Designing a nanobody against a FeoA-like protein

The target is the ferrous iron transporter FeoA-like domain-containing protein from Sphingomonadales.

Target sequence: MTLDLLPIDQRARIVAVDWNALVPEEARRLRALGLEEGATVSVSHRGVAGGRDPIAIAIGRMTIAVRRAHAIAMEVSPL

Starting nanobody, numbered sequentially along the chain: DVQLVESGGGLVQPGGSLRLSCAASGFAHELQTMGWFRQAPGKEREFIGAIEVLSGKIYYAVSEKGRFTISRDNSKNTLYLQMNSLRPEDTAVYYCAAATEVLLEFEPHFFSYWGQGTLVTVSS

This is the structural model for those sequences.
């Protein structure tokens, strides 16, 4: 399943990232933040009512705000 | 909740320097991004730069030309903006902003907390 479909507070492992679907600068930044294959993540909250952007991703001590397009590029396996 | 209070604005001559401060209080331990914006009369808020609290990594707007330096004192939860070689075009209200997330994009609507702003006037 893609990360945008992961239920809030469900732990998952990133199993693949479609780096070619992402703007190269954003891909480099996401990778530098640790959002890559093997990372354990969860969704902590989502954006305002009516929108699902941004999606707040918990990884380690960080919470990273991503757009839905970023989350779609990330395939996860629930733990 | 988090409260942000800016200080250090004022009147300065062209070529001068100012150091702005932004004190964060309340549940400031939850902040993961802090940054500076400015808004000149009749213009939209303009991103200046931001710091990731945990990593210390600093980002500047693409248009930033190296006259401004961002720093943060972790022990005081205080963000600074050192502005050098000020020009009349730098006249604006300067805002401190913060978020509980690490941000990929520094658009105003991603920042949940805002100060009331401090006026910087650069004039002879």
């Amino acid at each position: 399943m893609t990360l945008d479909l992961l239920p809030i507070d469900q732990r998952a492992r990133i199993v693949a990232v479609d780096w070619n679907a992402l703007v190269p600068e954003e891909a480099r930044r996401l990778r530098a933040l640790g959002l890559e294959e093997g990372a354990t993540v969860s969704v902590s909250h989502r954006g305002v009512a009516g929108g699902r952007d941004p999606i707040a991703i918990a990884i380690g001590r960080m919470t990273i705000a991503v757009r839905r397009a970023h989350a779609i590029a990330m395939e996860v396996s629930p733990l | 909740d988090v409260q942000l209070v800016e200080s250090g604005g004022g009147l300065v001559q062209p070529g001068g320097s100012l150091r702005l401060s932004c004190a964060a209080s309340g549940f400031a331990h939850e902040l993961q991004t802090m940054g500076w914006f400015r808004q000149a009369p009749g213009k939209e808020r303009e991103f200046i730069g931001a710091i990731e609290v945990l990593s210390g990594k600093i980002y500047y707007a693409v248009s930033e030309k190296g006259r401004f330096t961002i720093s943060r004192d972790n022990s005081k939860n205080t963000l600074y903006l050192q502005m050098n070689s000020l020009r009349p075009e730098d006249t604006a209200v300067y805002y401190c902003a913060a978020a509980t997330e690490v941000l990929l994009e520094f658009e105003p609507h991603f920042f949940s907390y805002w100060g009331q702003g401090t006026l910087v006037t650069v004039s002879s």

Every structure and binding effect described here is computed, not measured.

What does L103→E/L104→E do in the nanobody's CDR3 loop? Both leucines hydrogen-bond through their backbones to target R29, and L104 rests against target R29, L30, V66 and H70.

Prediction: The design is far less likely to bind, by the model, and the starting nanobody remains the parent sequence. No reliable binding pose emerges, possibly because a charge at 104 is costly to bury beside target L30 and V66.

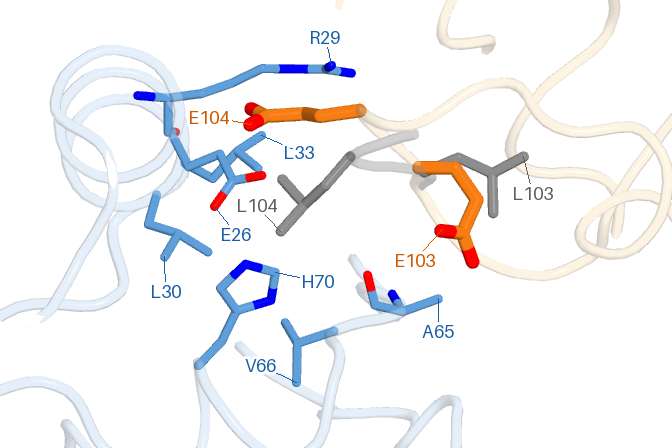
L103→E/L104→E overlaid on the parent pose near target R29, L30 and V66, with old side chains gray, new ones orange and target residues blue. Here and below, any dashes link polar atoms that lie close in one sampled model; a bond that most other predictions lack is treated as absent in the text.

How does Y59→W/V102→I compare? Y59, in CDR2, lies against target R29 and hydrogen-bonds to it. V102, in CDR3, touches target L33, M62 and I64 and pairs its backbone with target T63 and A65.

Prediction: It comes out about level, and the parent sequence stays. I102 keeps valine's contacts, while W59 meets target R29 without a hydrogen bond. Binder L104 loses its backbone bond to target R29 and its contact with target H70, at no evident net cost.

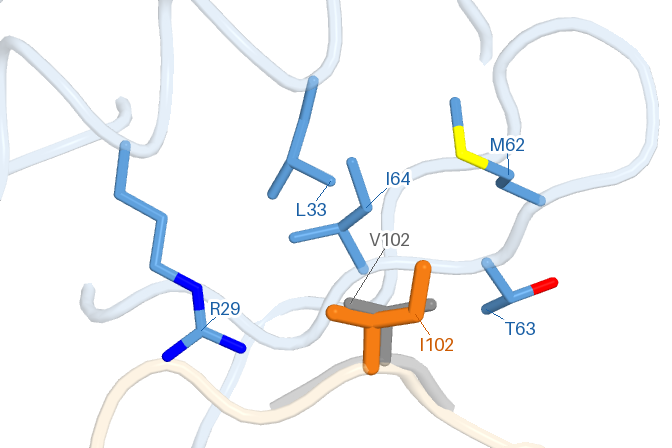
V102→I beside target L33, M62 and I64.

What about L104→I/E105→S? L104 sits by target L30 and V66. Its neighbor E105 forms a salt bridge with target R67 but lies close to the similarly charged target E26.

Prediction: This design comes out far ahead and becomes the parent sequence. S105 hydrogen-bonds to target E26 and R67, I104 trades target V66 for E26 and I64, and binder E107 takes over the salt bridge. Relief of charge repulsion is a likely reason, though isoleucine's fit may contribute.

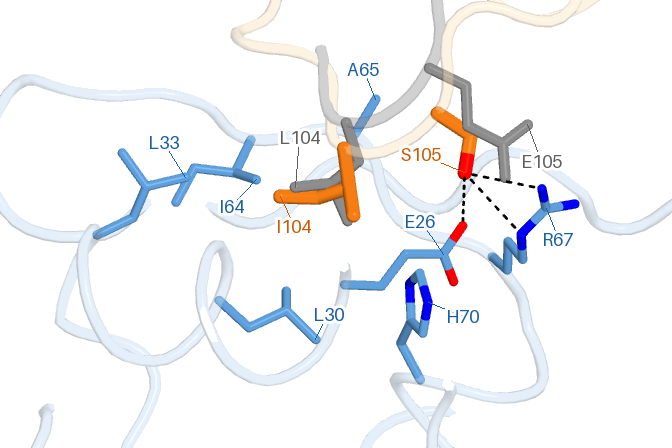
L104→I/E105→S among target E26, L30, I64 and R67.

What follows from E52→V/E107→T? E52, in CDR2, has no lasting target contact in this parent, while E107, in CDR3, pairs with target R67.

Prediction: The design comes out behind and is dropped. V52 finds no steady partner, T107 only grazes target R67, and nearby CDR3 residues lose packing against target M62 and I64. The missing salt bridge probably matters.

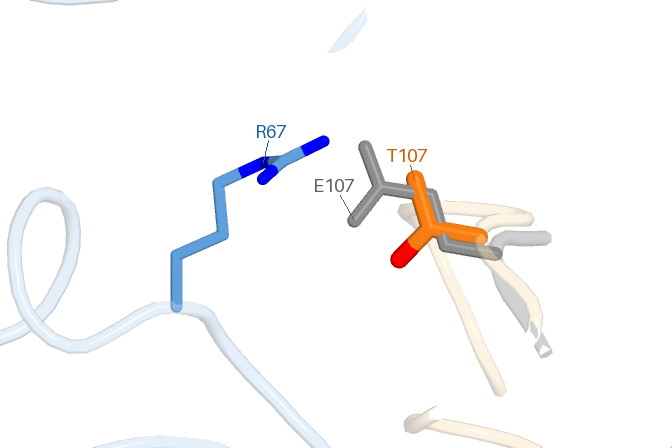
E107→T next to target R67.

How does the nanobody respond to L103→V/I104→Q? L103 just brushes target A65, whereas I104 nestles among target E26, R29, L30, I64 and H70.

Prediction: Binding is much less likely, by the model, so the parent sequence stands. The design cannot be placed with confidence. Polar glutamine may suit the partly hydrophobic site no better than glutamate did, although position 103 changed both times.

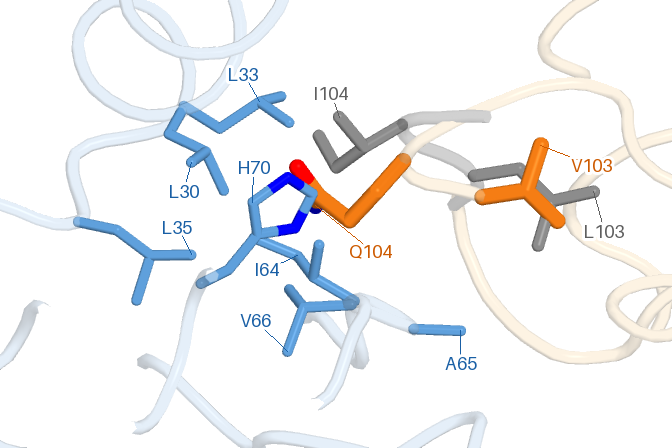
L103→V/I104→Q overlaid on the parent pose near target L30, I64, A65 and H70.

What happens with S105→E/P108→E in CDR3? S105 hydrogen-bonds to target E26 and R67, and P108 has no steady partner.

Prediction: It falls far behind the parent sequence. E105 forms a salt bridge with target R67 but returns negative charge to the vicinity of target E26, a plausible cause. E108 makes no stable contact, and binder E101 loses its hydrogen bond to target H45.

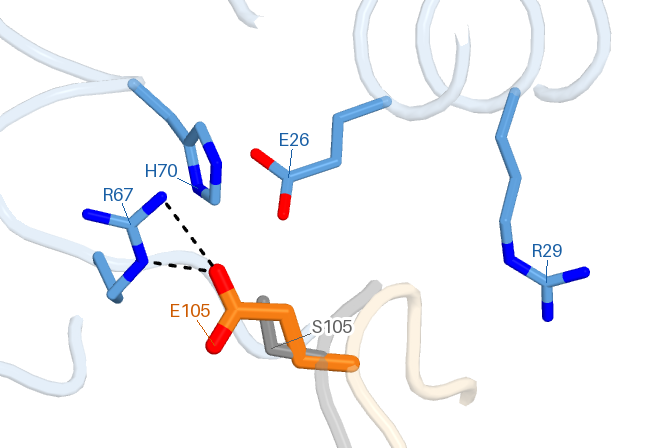
S105→E near target E26, R67 and H70.

Where does V102→L/I104→W lead? V102 touches target L33 and M62, and I104 lies against the target helix carrying E26, R29 and L30.

Prediction: The model makes this design far less likely to bind, and it is set aside. With no trustworthy pose, the reason is uncertain. Tryptophan may be too large, or leucine may favor strand pairing less than beta-branched valine does.

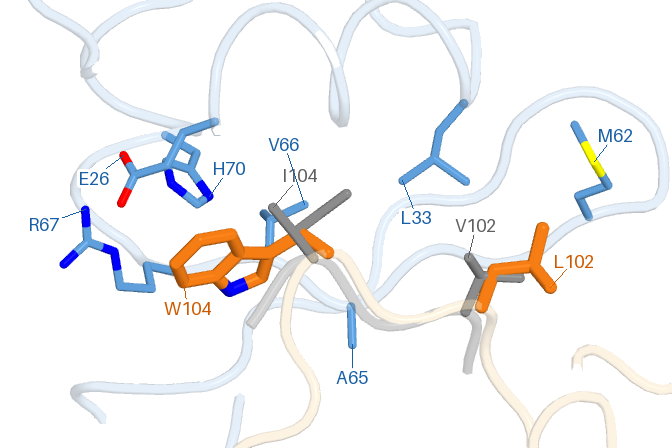
V102→L/I104→W with target E26, L33, M62 and H70.

What is the effect of L54→R/V102→I? Binder L54, in CDR2, has no persistent contact here. V102 runs along the target strand at T63 and A65, touching target L33 and M62.

Prediction: The design comes out ahead and is the new parent sequence. I102 keeps those contacts and also reaches target I64, while R54 has no steady partner. Fuller hydrophobic packing may help, but I102 brought no gain alongside W59 earlier, so neither substitution can be credited alone.

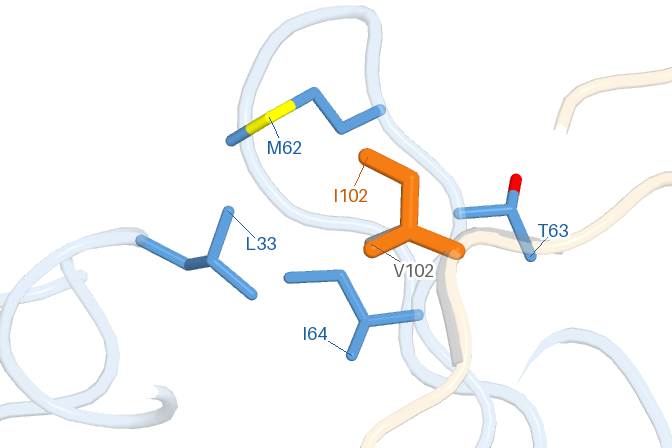
V102→I against target L33, M62, T63 and I64.

How does E101→T/S105→W fare? E101, in CDR3, hydrogen-bonds to target H45 and lies across target T63 and A65. S105 links target E26 and R67.

Prediction: It lands far behind and is not kept. T101 no longer reaches target H45. W105 bonds to target E26 and spreads over target V66, R67 and H70, but binder I104 loses touch with target I64 and H70. Both the shorter reach at 101 and crowding at 105 could be responsible.

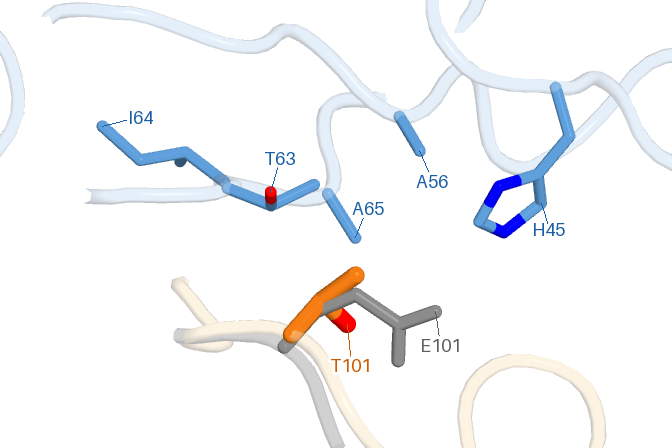
E101→T near target H45, T63 and A65.

What does E52→R/S105→T change? In the current parent, E52 forms a salt bridge with target R29, and S105 hydrogen-bonds to target E26 and R67.

Prediction: This design is more likely to bind, by the model, and becomes the parent sequence. T105 retains the bond to target E26 and leans on target R67, while R52 only skims target L33. The salt bridge goes, as do the hydrogen bonds from binder Y59 and L103 to target R29, so the contacts do not explain the gain.

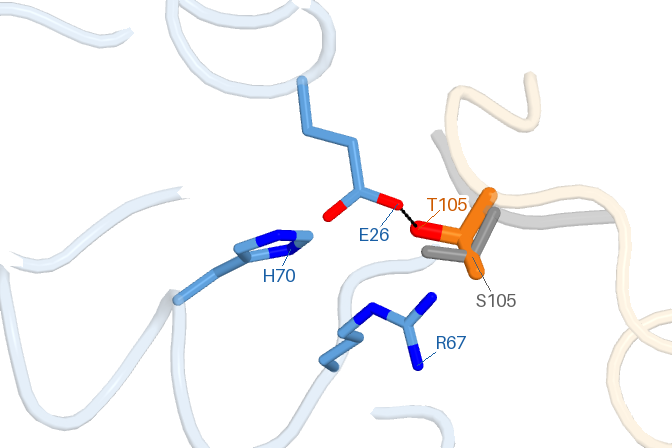
S105→T beside target E26, R67 and H70.

What comes of Y59→Q/F110→V? Y59 rests on target R29, and F110, in CDR3, covers target P54, A65, V66 and R67.

Prediction: The design comes out far behind, leaving the parent sequence in place. Q59 hydrogen-bonds to target E25 and R29, but V110 reaches only target P54. The new bonds apparently cannot make up for the ring's broad packing.

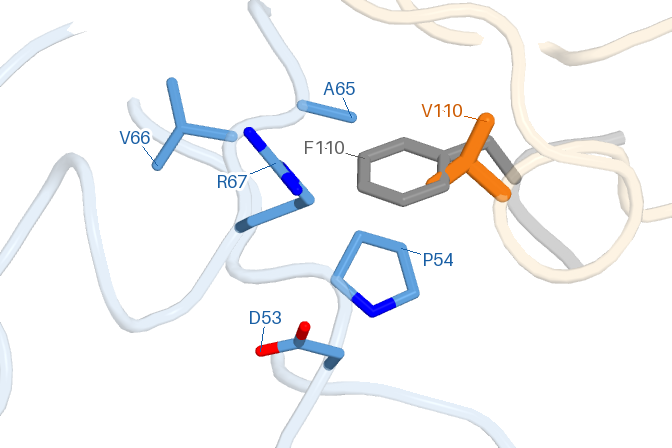
F110→V by target P54, A65, V66 and R67.

How about R52→W/T105→Q? R52 lightly touches target L33, and T105 bonds to target E26 while resting on target R67.

Prediction: By the model, binding becomes far less likely, and the pair is discarded. W52 settles against target R29 and L33, and Q105 hydrogen-bonds to target E26, H70 and the R67 backbone. These richer contacts do not account for the result, though binder F110 slips off target A65, perhaps because a longer residue at 105 shifts the loop.

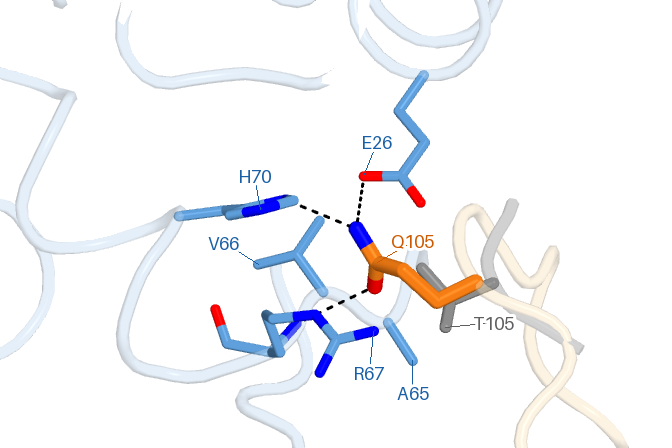
T105→Q among target E26, R67 and H70.

What results from E101→A/F110→Y? E101 hydrogen-bonds to target H45, and F110 lies over target P54 and A65 through R67.

Prediction: It finishes far behind the parent sequence. A101 touches only target T63. Y110 gains a hydrogen bond to target D53 but gives up target A65 and V66. Both substitutions probably loosen the fit against the target's strands.

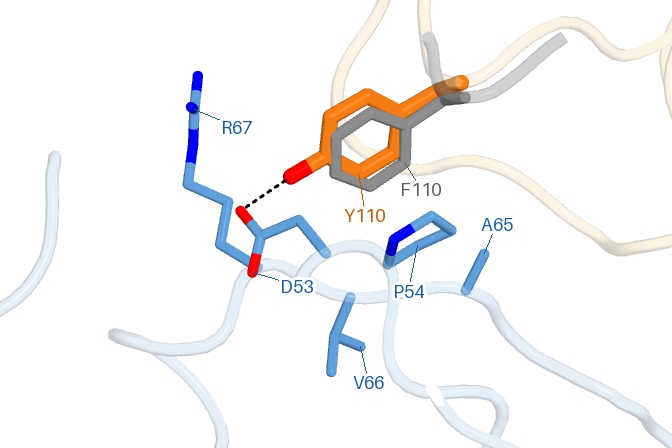
F110→Y near target D53, P54 and R67.

Does I102→V/T105→E alter the picture? I102 contacts target L33, M62 and I64, and T105 hydrogen-bonds to target E26.

Prediction: The design is much less likely to bind, by the model, and is not carried forward. V102 loses target M62. E105 pairs with target R67 in place of binder E107 and sits close to target E26. Since valine and isoleucine looked similar earlier, repulsion is the likelier cause.

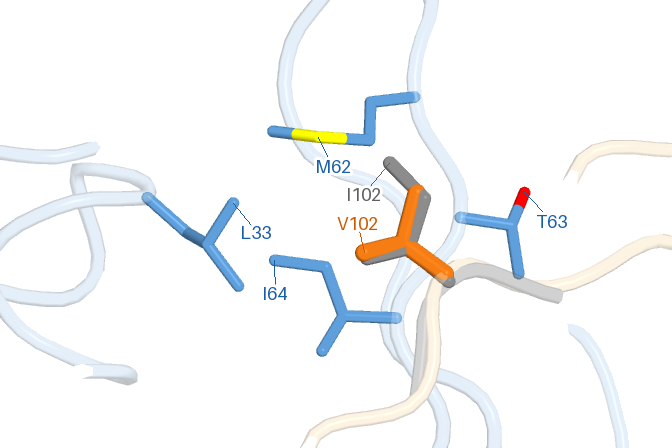
I102→V beside target L33, M62 and I64.

What does E101→L/H109→A do? E101 bonds to target H45 and lies over target T63 and A65, while H109, in CDR3, has only glancing contact with target D53 and P54.

Prediction: This design comes out far behind, and the parent sequence holds. L101 preserves the packing on target T63 and A65 but loses target H45, and A109 has no regular contact. This suggests that glutamate's polar tip matters, though a role for H109 cannot be excluded.

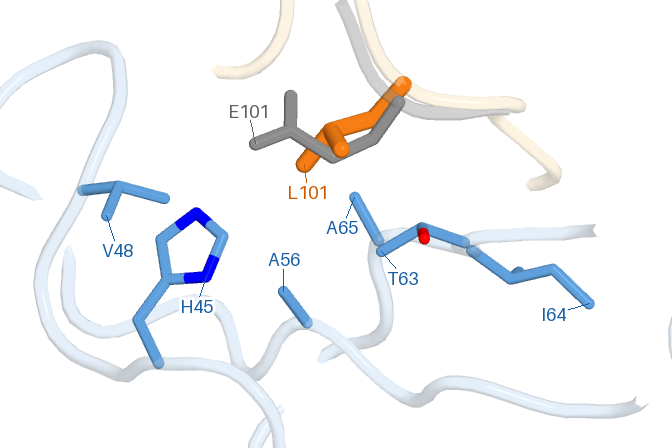
E101→L with target H45, T63 and A65.

How does T105→E/E107→T turn out? T105 hydrogen-bonds to target E26, and E107 holds the salt bridge to target R67.

Prediction: It ends up far behind and is dropped. E105 takes over the bridge, and T107 has no steady contact. An acid seems better placed at 107, since at 105 it also faces target E26.

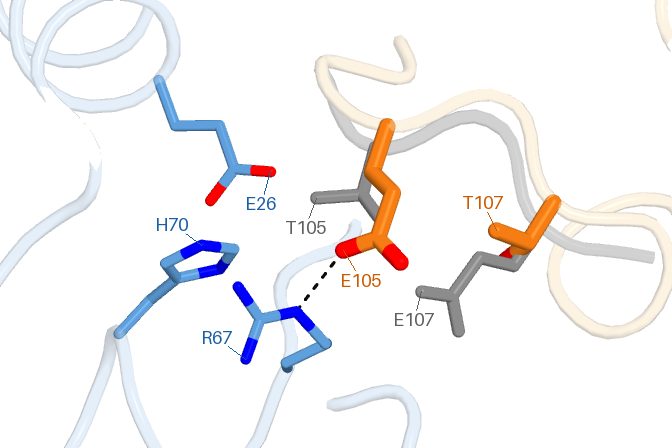
T105→E/E107→T near target E26, R67 and H70.

What happens with T105→E/F110→D? T105 sits between target E26 and R67, and F110 covers target P54, A65, V66 and R67.

Prediction: The model finds binding far less likely, and the parent sequence is unchanged. No dependable pose is found. Repulsion from target E26 and loss of the aromatic ring plausibly add together.

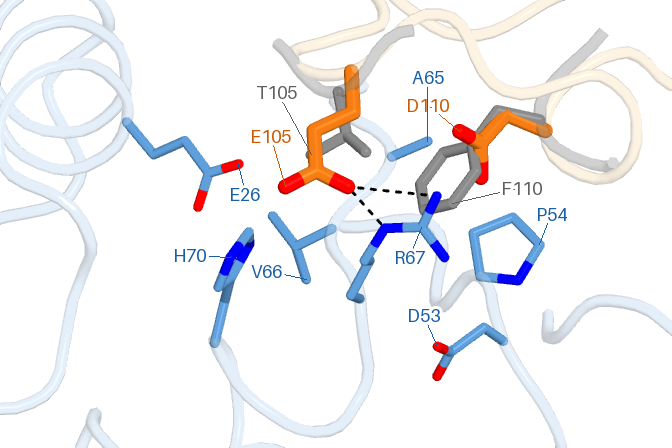
T105→E/F110→D with target E26, D53, P54 and R67.

The best design overall carries E52→R/L54→R/V102→I/L104→I/E105→T. It comes out far ahead of the starting nanobody in the prediction, with a confidently modelled interface.

Final sequence: DVQLVESGGGLVQPGGSLRLSCAASGFAHELQTMGWFRQAPGKEREFIGAIRVRSGKIYYAVSEKGRFTISRDNSKNTLYLQMNSLRPEDTAVYYCAAATEILITFEPHFFSYWGQGTLVTVSS

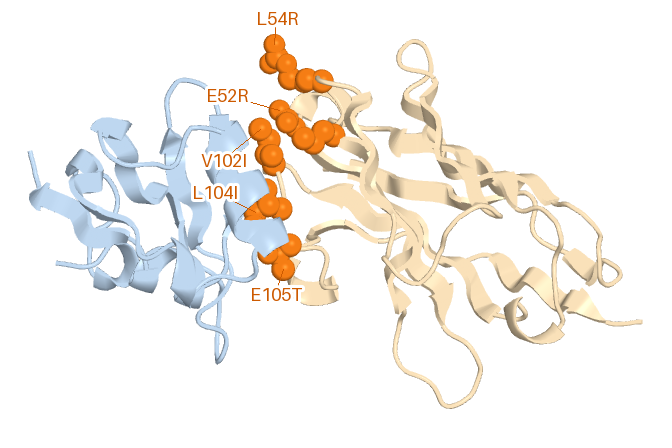
The final complex, with the target pale blue, the nanobody pale orange and side chains that differ from the start as orange spheres.

What does this target want from a binder? The predictions favor an interface carried by CDR3, with binder Y59 and F106 also resting on target R29. They favor glutamate at 101 to reach target H45, and a beta-branched hydrophobic residue at 102 whose backbone pairs with target T63 and A65. Isoleucine suits 104, against the target helix, and a small hydroxyl side chain suits 105, beside target E26. Glutamate at 107 supplies the salt bridge to target R67, and phenylalanine at 110 covers target P54 and A65 through R67.

The predictions disfavor acidic or large residues at 105, polar or very bulky ones at 104, and giving up E101, E107 or F110. Extra hydrogen bonds alone do not ensure a better predicted binder. Because the substitutions all came in pairs, each preference for a single position remains an inference.